Target, a nuclear transport factor 2 family protein from Runella: MNTTKNIQLVQNNYTAFGKGDMDTFFGNLSDNFVWEALYPEMVPYGGMYQGKQQVGTMLQSMGSNLDIRMFSPEEFFVNQNKVVVIGQETATVKNTGKTYHQRWVHIWEVDENNKLTRITSYNDTDAIKEAFFK

Starting binder, a nanobody: QVQLQESGGGLVQPGGSLRLSCAASGSTISGYDMGWYRQPPGKQREWVATIDKRGRTDYADSVKGRFAISRDNAKNTVYLQMNDLKPEDTAVYYCNALVRFITSWGQGTQVTVSS

Backbone model:
């Protein structure tokens, strides 16, 4: 399996999303794509989302709750079909007006057809919980 | 594409002040949320301050009351006024600009707080 290709696919998907190129973003996902979003219970866009329609709903929920101030994928590591990305985010929670800053980890999985099959998003749950609280 | 260049760093004694500038080119900053981040020696980059396109500011707890971020859209520049500097403020300071999910970074300016 070409590990350079897997990193490039993940990098391209972050770029597509950042530009609002949703056709490319969703086109890179398998039909059975799964997003496991590990957030504190009070965060409305946490949990498991299966398939492109549910992922779209999750992204709309995230956008209605947050003003992103900074989002920066920074370190990329690959082992076979998994790409681990460490990055940072600063966001303001719209309902509370509170700003949080976190380092996050995304673990992407790639199949043999160059489709993304899974993302697990790990978050600084205390930082986010504090910003959502009140 | 916006390009960012920081300046104003240097060596300063504890209790001193510095003003950092972030000059933007290639695009106007009026549509961008702007921020300052810093990377202390041997540590990871950490958030310092943000100023949104409407001028609303927010700060990390460690710098609240000592640092002030501002923007001058006519000069296409963002500033960080740093007062009452402490040795733990020693870092490379980076400016950033965000539109949608695209973050652009400057190259950084060194601030050293030492006796």
């Amino acid at each position: 399996m070409n590990t350079t290709k897997n990193i490039q696919l993940v990098q391209n998907n972050y770029t597509a999303f950042g530009k609002g190129d949703m056709d490319t973003f969703f086109g890179n996902l398998s039909d059975n794509f799964v997003w496991e979003a590990l957030y504190p219970e009070m965060v409305p866009y946490g949990g498991m989302y299966q398939g492109k329609q549910q992922v779209g709903t999750m992204l709309q929920s995230m956008g209605s709750n947050l003003d992103i101030r900074m989002f920066s994928p920074e370190e990329f590591f690959v082992n076979q079909n998994k790409v681990v990305v460490i990055g940072q985010e600063t966001a303001t929670v719209k309902n509370t007006g509170k700003t949080y800053h976190q380092r996050w980890v995304h673990i992407w999985e790639v199949d043999e057809n160059n489709k993304l099959t899974r993302i697990t998003s790990y978050n600084d749950t205390d930082a986010i919980k504090e910003a959502f609280f009140k | 594409q916006v390009q960012l260049q920081e300046s104003g760093g240097g060596l300063v004694q504890p209790g001193g002040s510095l003003r950092l500038s972030c000059a933007a080119s290639g695009s106007t900053i009026s549509g961008y949320d702007m921020g300052w981040y810093r990377q202390p020696p041997g540590k990871q980059r950490e958030w310092v301050a943000t100023i949104d396109k409407r001028g609303r500011t927010d700060y990390a707890d460690s710098v609240k009351g000592r640092f002030a971020i501002s923007r001058d859209n006519a000069k296409n520049t963002v500033y960080l006024q740093m007062n009452d500097l402490k040795p733990e403020d020693t870092a490379v300071y980076y400016c950033n600009a965000l539109v949608r999910f695209i973050t652009s970074w400057g190259q950084g300016t060194q601030v050293t707080v030492s006796s």

The site combines a helical patch around target F17 and G18 with a sheet whose strands carry I68 through S72, T90, T99, H101 and R103. The binder meets it with its CDR loops and one face of its framework. Numbering is sequential along each chain, not by an antibody scheme.

All structures and outcomes here are computed predictions, not measurements. Each candidate makes its swaps in the current lead, initially the starting binder.

## Candidate 1

Problem: Binder R56 in CDR2 hydrogen-bonds to the target's G97 backbone near target R69, while binder L98 in CDR3 rests against target I68, R69 and M70. Is binding enhanced by R to V at position 56 with L to W at position 98?

Solution: No, predicted binding is diminished. No reliable pose emerges. The bulky W may crowd the strand, but the swaps cannot be judged separately.

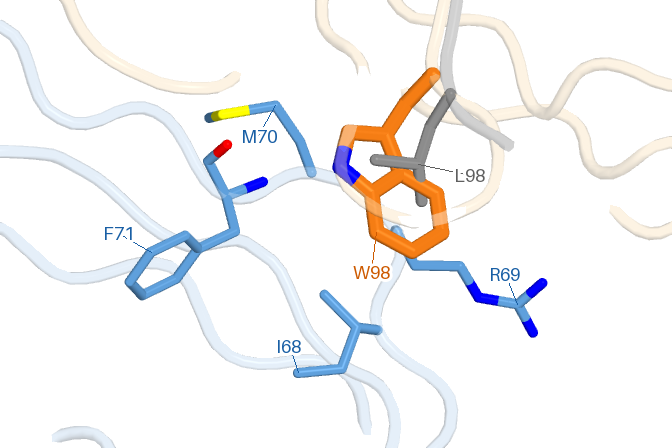
L to W at position 98, with the old side chain gray, the new one orange, and target I68, R69, M70 and F71 blue. Only one of the repeated predictions is pictured each time, with dashes for its possible hydrogen bonds; some don't hold up in repeat predictions, and the text doesn't count them.

## Candidate 2

Problem: Binder R100 in CDR3 only grazes target G18 and K19. True or false: with R to L at position 100, the binder holds less tightly than the current lead.

Solution: True, it is predicted to bind less tightly. Its placement is uncertain, and the faint original contacts do not explain the loss.

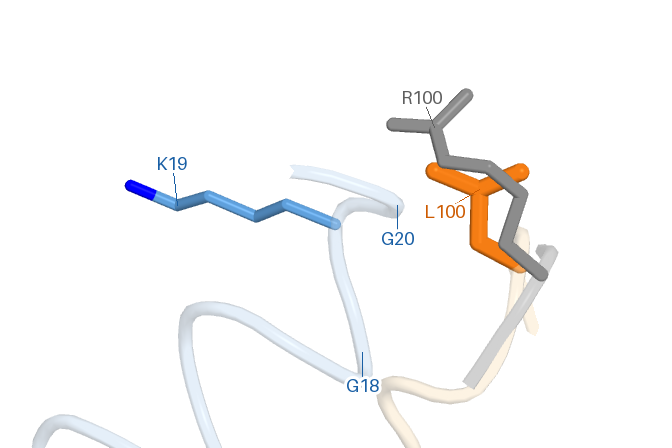
R to L at position 100, beside target G18, K19 and G20.

## Candidate 3

Problem: Binder D33 in CDR1 forms a salt bridge with target R69, and binder D58 in CDR2 touches and hydrogen-bonds to target T99. How does D to Y at position 33 with D to E at position 58 stack up against the current lead?

Solution: Behind it on predicted binding, with no trustworthy pose. Removing a negative charge beside R69 is a plausible cause, though the longer side chain at 58 may contribute.

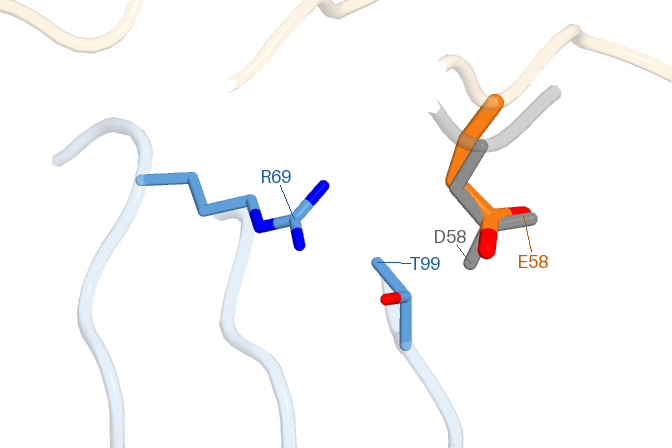
D to E at position 58, beside target R69 and T99.

## Candidate 4

Problem: Binder T50 in CDR2 brushes target R69 and T90, while binder D58 bonds to target T99. At your best estimate, does T to I at position 50 with D to G at position 58 strengthen, weaken or preserve binding?

Solution: Weakens, by the computed estimate. The new contacts are unclear. G cannot supply a side-chain hydrogen bond to T99, which may matter, but either swap could be responsible.

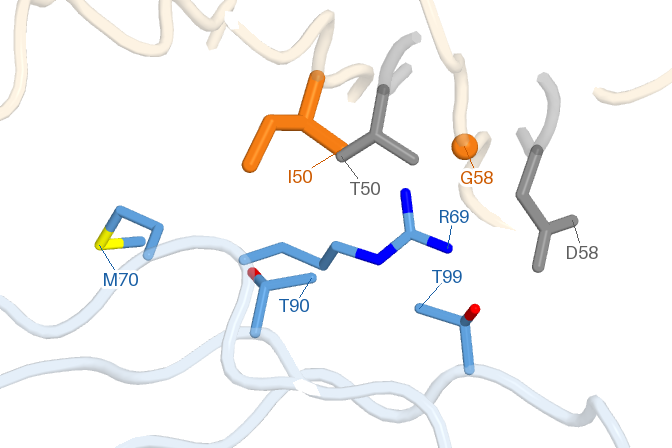
T to I at position 50 and D to G at position 58, beside target R69, M70, T90 and T99.

## Candidate 5

Problem: Binder L98 lies against target I68, R69 and M70. Judge L to N at position 98: does binding drop?

Solution: No, predicted binding climbs sharply, and this becomes the current lead. N98 stays against R69 and M70 and hydrogen-bonds to the I68 backbone. Binder R100 also gains a bond to the target's F17 backbone and contact with G20. A small amide can satisfy backbone groups that L cannot, which probably helps seat the whole loop.

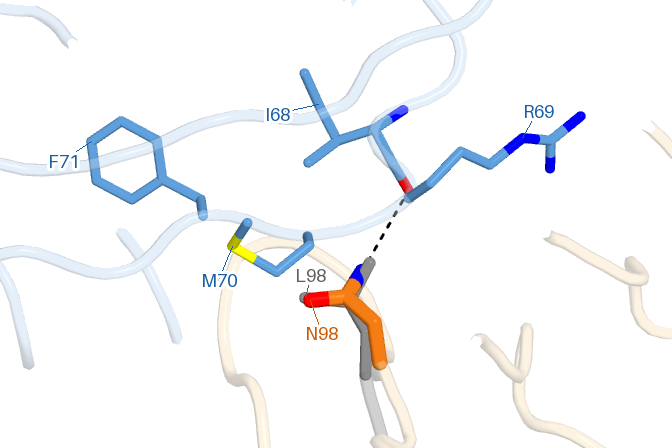
L to N at position 98, beside target I68, R69, M70 and F71.

## Candidate 6

Problem: Binder R56 bonds to the target's G97 backbone and sits near the similarly charged target R69. Is binding enhanced by R to L at position 56?

Solution: No, predicted binding is essentially unaltered, and the swap is not kept. L56 makes no lasting target contact. Losing the hydrogen bond may be offset by relieving the repulsion.

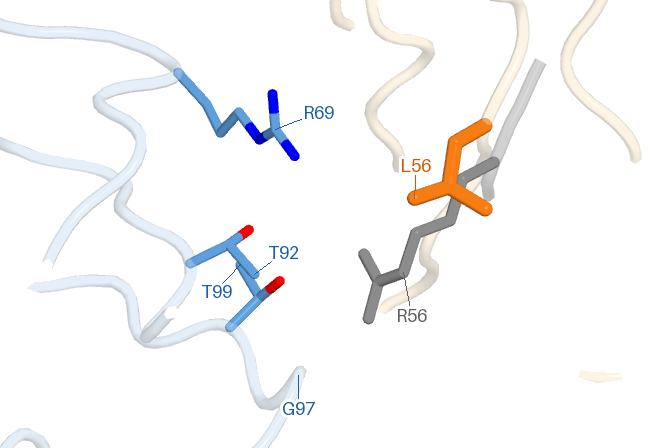
R to L at position 56, beside target R69, T92, G97 and T99.

## Candidate 7

Problem: Binder F101 in CDR3 nestles against target F17, G18, I68 and F71. True or false: F to V at position 101 loosens binding relative to the current lead.

Solution: True, it is predicted to bind far less tightly. V101 touches the same residues, so the difference probably lies in how fully it covers them. A small branched side chain offers this hydrophobic patch much less surface than an aromatic ring.

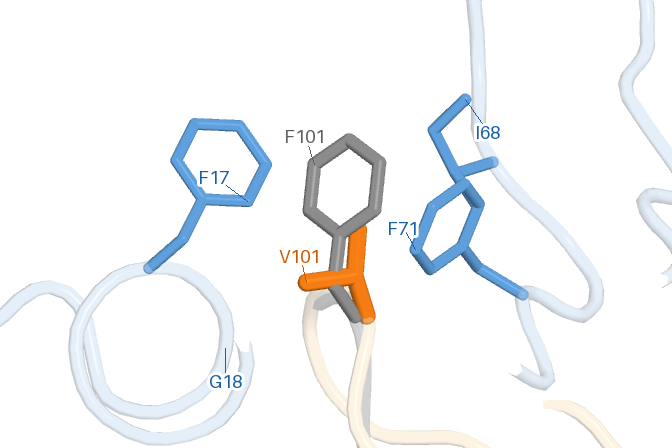
F to V at position 101, beside target F17, G18, I68 and F71.

## Candidate 8

Problem: Binder D33 leans on target R69 and pairs with its charge. How does D to E at position 33 compare with the current lead?

Solution: It falls behind in modelled binding. E33 keeps those contacts, and binder R45 gains a backbone hydrogen bond to target R103. However, binder D52 loses its salt bridge to R69, and binder N98 and R100 lose their bonds to the target backbone. The extra carbon seems to shift the fit, so charge alone is not enough.

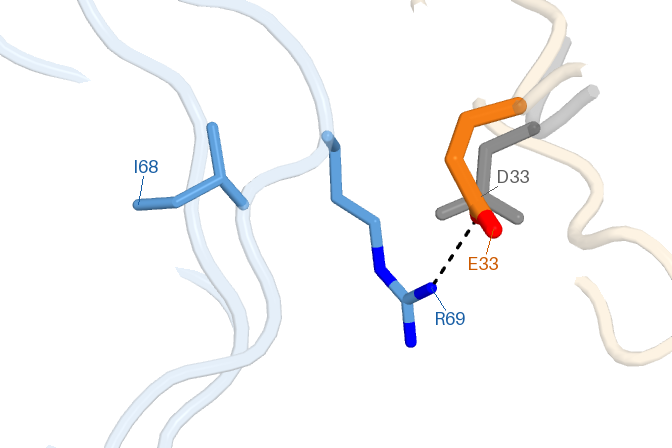
D to E at position 33, beside target I68 and R69.

## Candidate 9

Problem: Binder R56 bonds to target G97, and binder N96 in CDR3 just reaches target M70. Would you estimate that R to H at position 56 with N to K at position 96 strengthens, weakens or preserves binding?

Solution: Weakens it greatly, by this prediction, leaving no dependable pose. Since position 56 tolerates L, suspicion falls on placing a long, positive K near target M70 and R69, though neither swap is tested alone.

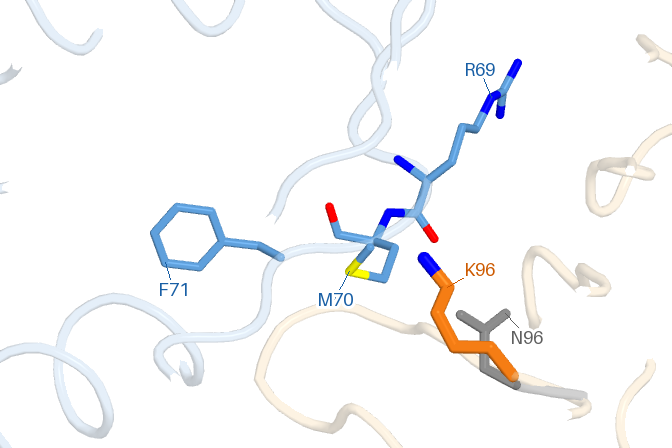
N to K at position 96, with the candidate overlaid on the current lead's pose, beside target R69, M70 and F71.

## Candidate 10

Problem: Binder D52 in CDR2 forms a salt bridge with target R69, and binder R56 bonds to target G97. Judge D to R at position 52 with R to K at position 56: does binding drop?

Solution: Yes, predicted binding drops steeply. R52 presses against R69, and K56 has no stable contact. Binder N98 moves its bond from the target's I68 backbone to that of R69, while binder R100 loses its hold on target F17 and G20. Turning attraction into repulsion at 52 is the likeliest cause.

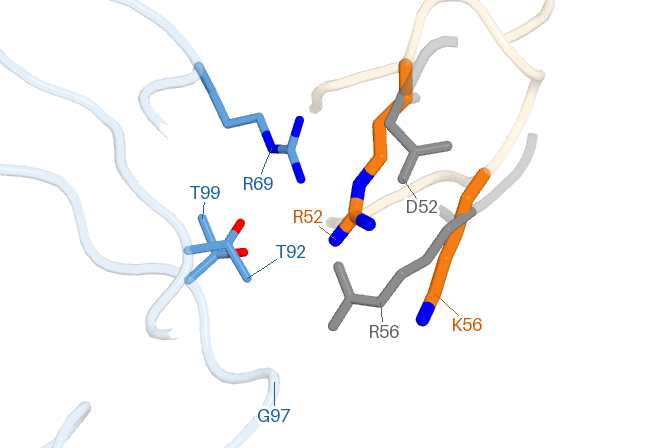
D to R at position 52 and R to K at position 56, beside target R69, T92, G97 and T99.

## Candidate 11

Problem: Binder R56 reaches the target's G97 backbone, close to target R69. Is binding enhanced by R to T at position 56?

Solution: No, computed binding is essentially unaltered, so R stays. Like L, T makes no persistent contact, suggesting that this position contributes little overall.

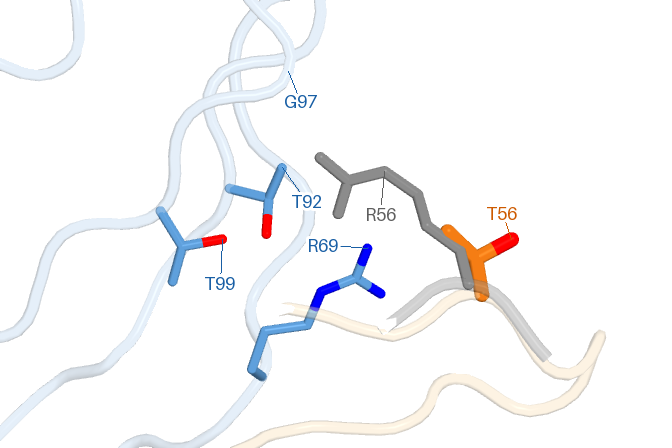
R to T at position 56, beside target R69, T92, G97 and T99.

## Candidate 12

Problem: Binder D33 pairs with target R69, and binder F101 covers target F17, G18, I68 and F71. True or false: D to A at position 33 with F to R at position 101 binds less tightly than the current lead.

Solution: True, and by a wide predicted margin. The binder cannot be placed with confidence. One swap removes a salt bridge and the other offers a charge to a hydrophobic patch, so both may hurt.

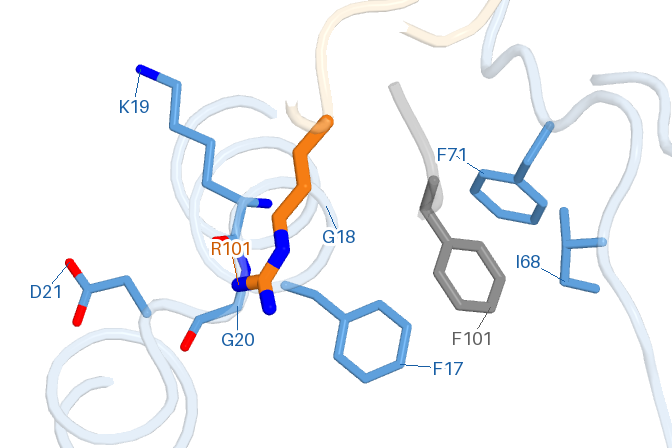
F to R at position 101, with the candidate overlaid on the current lead's pose, beside target F17 through D21, I68 and F71.

## Candidate 13

Problem: Binder R56 and D58 hydrogen-bond to target G97 and T99, respectively. How does R to Q at position 56 with D to L at position 58 stack up against the current lead?

Solution: Behind it on predicted binding. Q56 finds no steady partner, L58 only skims target R69, T92 and T99, and binder D52 loses its salt bridge. Given the tolerance at 56, losing the polar D58 is the more probable cause.

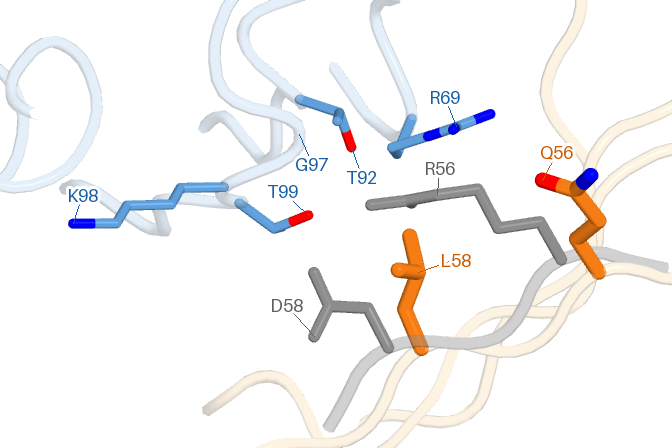
R to Q at position 56 and D to L at position 58, beside target R69, T92, G97 and T99.

## Candidate 14

Problem: In CDR3, binder I102 touches target G18 and K19, while binder T103 touches target M70 and bonds to the F71 backbone. What is your estimate for I to L at position 102 with T to S at position 103: is binding strengthened, weakened or preserved?

Solution: Strengthened, by this prediction, and both swaps join the current lead. L102 keeps only the G18 contact and S103 only the F71 bond. Elsewhere, binder N96 settles against target M70, binder N98 adds a bond to the target's F71 backbone, and binder W105 closes onto target S72. Dropping a methyl group at 103 may let the loop sit closer, but neither swap can claim the credit alone.

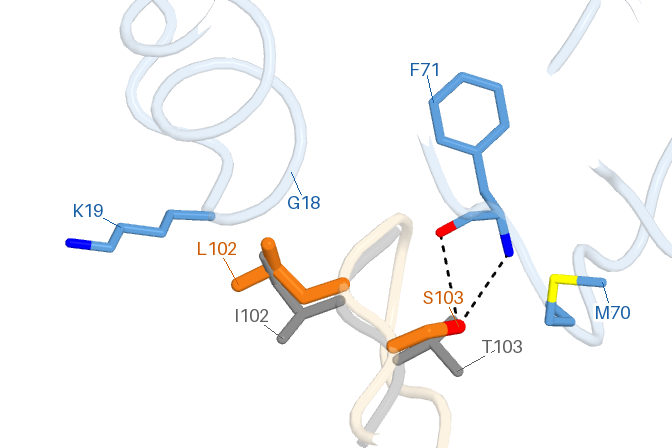
I to L at position 102 and T to S at position 103, beside target G18, K19, M70 and F71.

## Candidate 15

Problem: Binder F101 rests on target F17, I68 and F71, and binder S103 bonds to the F71 backbone. Judge F to L at position 101 with S to Y at position 103: does binding drop?

Solution: Yes, modelled binding drops heavily, and no convincing pose remains. Losing the ring at 101 may cost what it seems to in candidate 7, and a large Y could also crowd the strand.

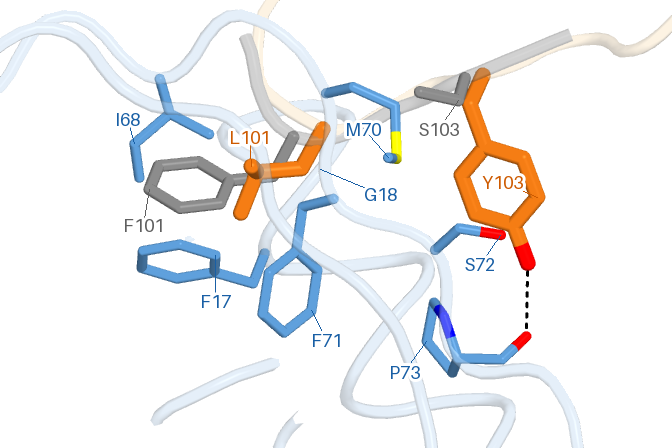
F to L at position 101 and S to Y at position 103, beside target F17, I68, M70, F71 and S72.

## What this target wants

The best design is candidate 14: QVQLQESGGGLVQPGGSLRLSCAASGSTISGYDMGWYRQPPGKQREWVATIDKRGRTDYADSVKGRFAISRDNAKNTVYLQMNDLKPEDTAVYYCNANVRFLSSWGQGTQVTVSS

It carries L to N at position 98, I to L at position 102 and T to S at position 103. Its interface is confidently modelled, and its predicted binding is far better than the start's.

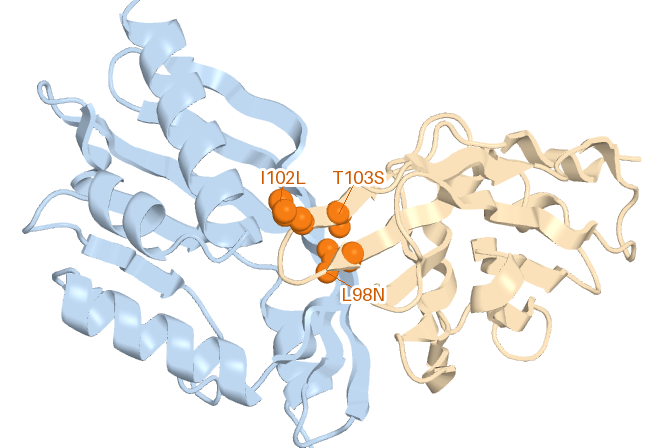
The final complex, with the target pale blue, the binder pale orange and the side chains that differ from the start as orange spheres.

The predictions favor a CDR3 that combines small polar side chains with an aromatic anchor. Binder N98 and S103 hydrogen-bond to the backbone of the target's I68 to F71 strand, while binder F101 covers target F17, I68 and F71. Binder R100 bonds to the target backbone at F17 and G18, with binder L102 alongside G18.

They also favor short acids: binder D33 and D52 around target R69, and binder D58 at target T99. Position 56 accepts L or T with little change. In the framework, aromatic Y37, W47 and W105 lie across the target's sheet, while binder Q44 and R45 meet target R103 and E74, though no swap tests these.

The changes to avoid, by these predictions, are shrinking F101, lengthening D33 and replacing R100 with L. Paired swaps also argue, less directly, against positive charge at 52, 96 or 101, bulky rings at 98 or 103, and giving up D33 or D58.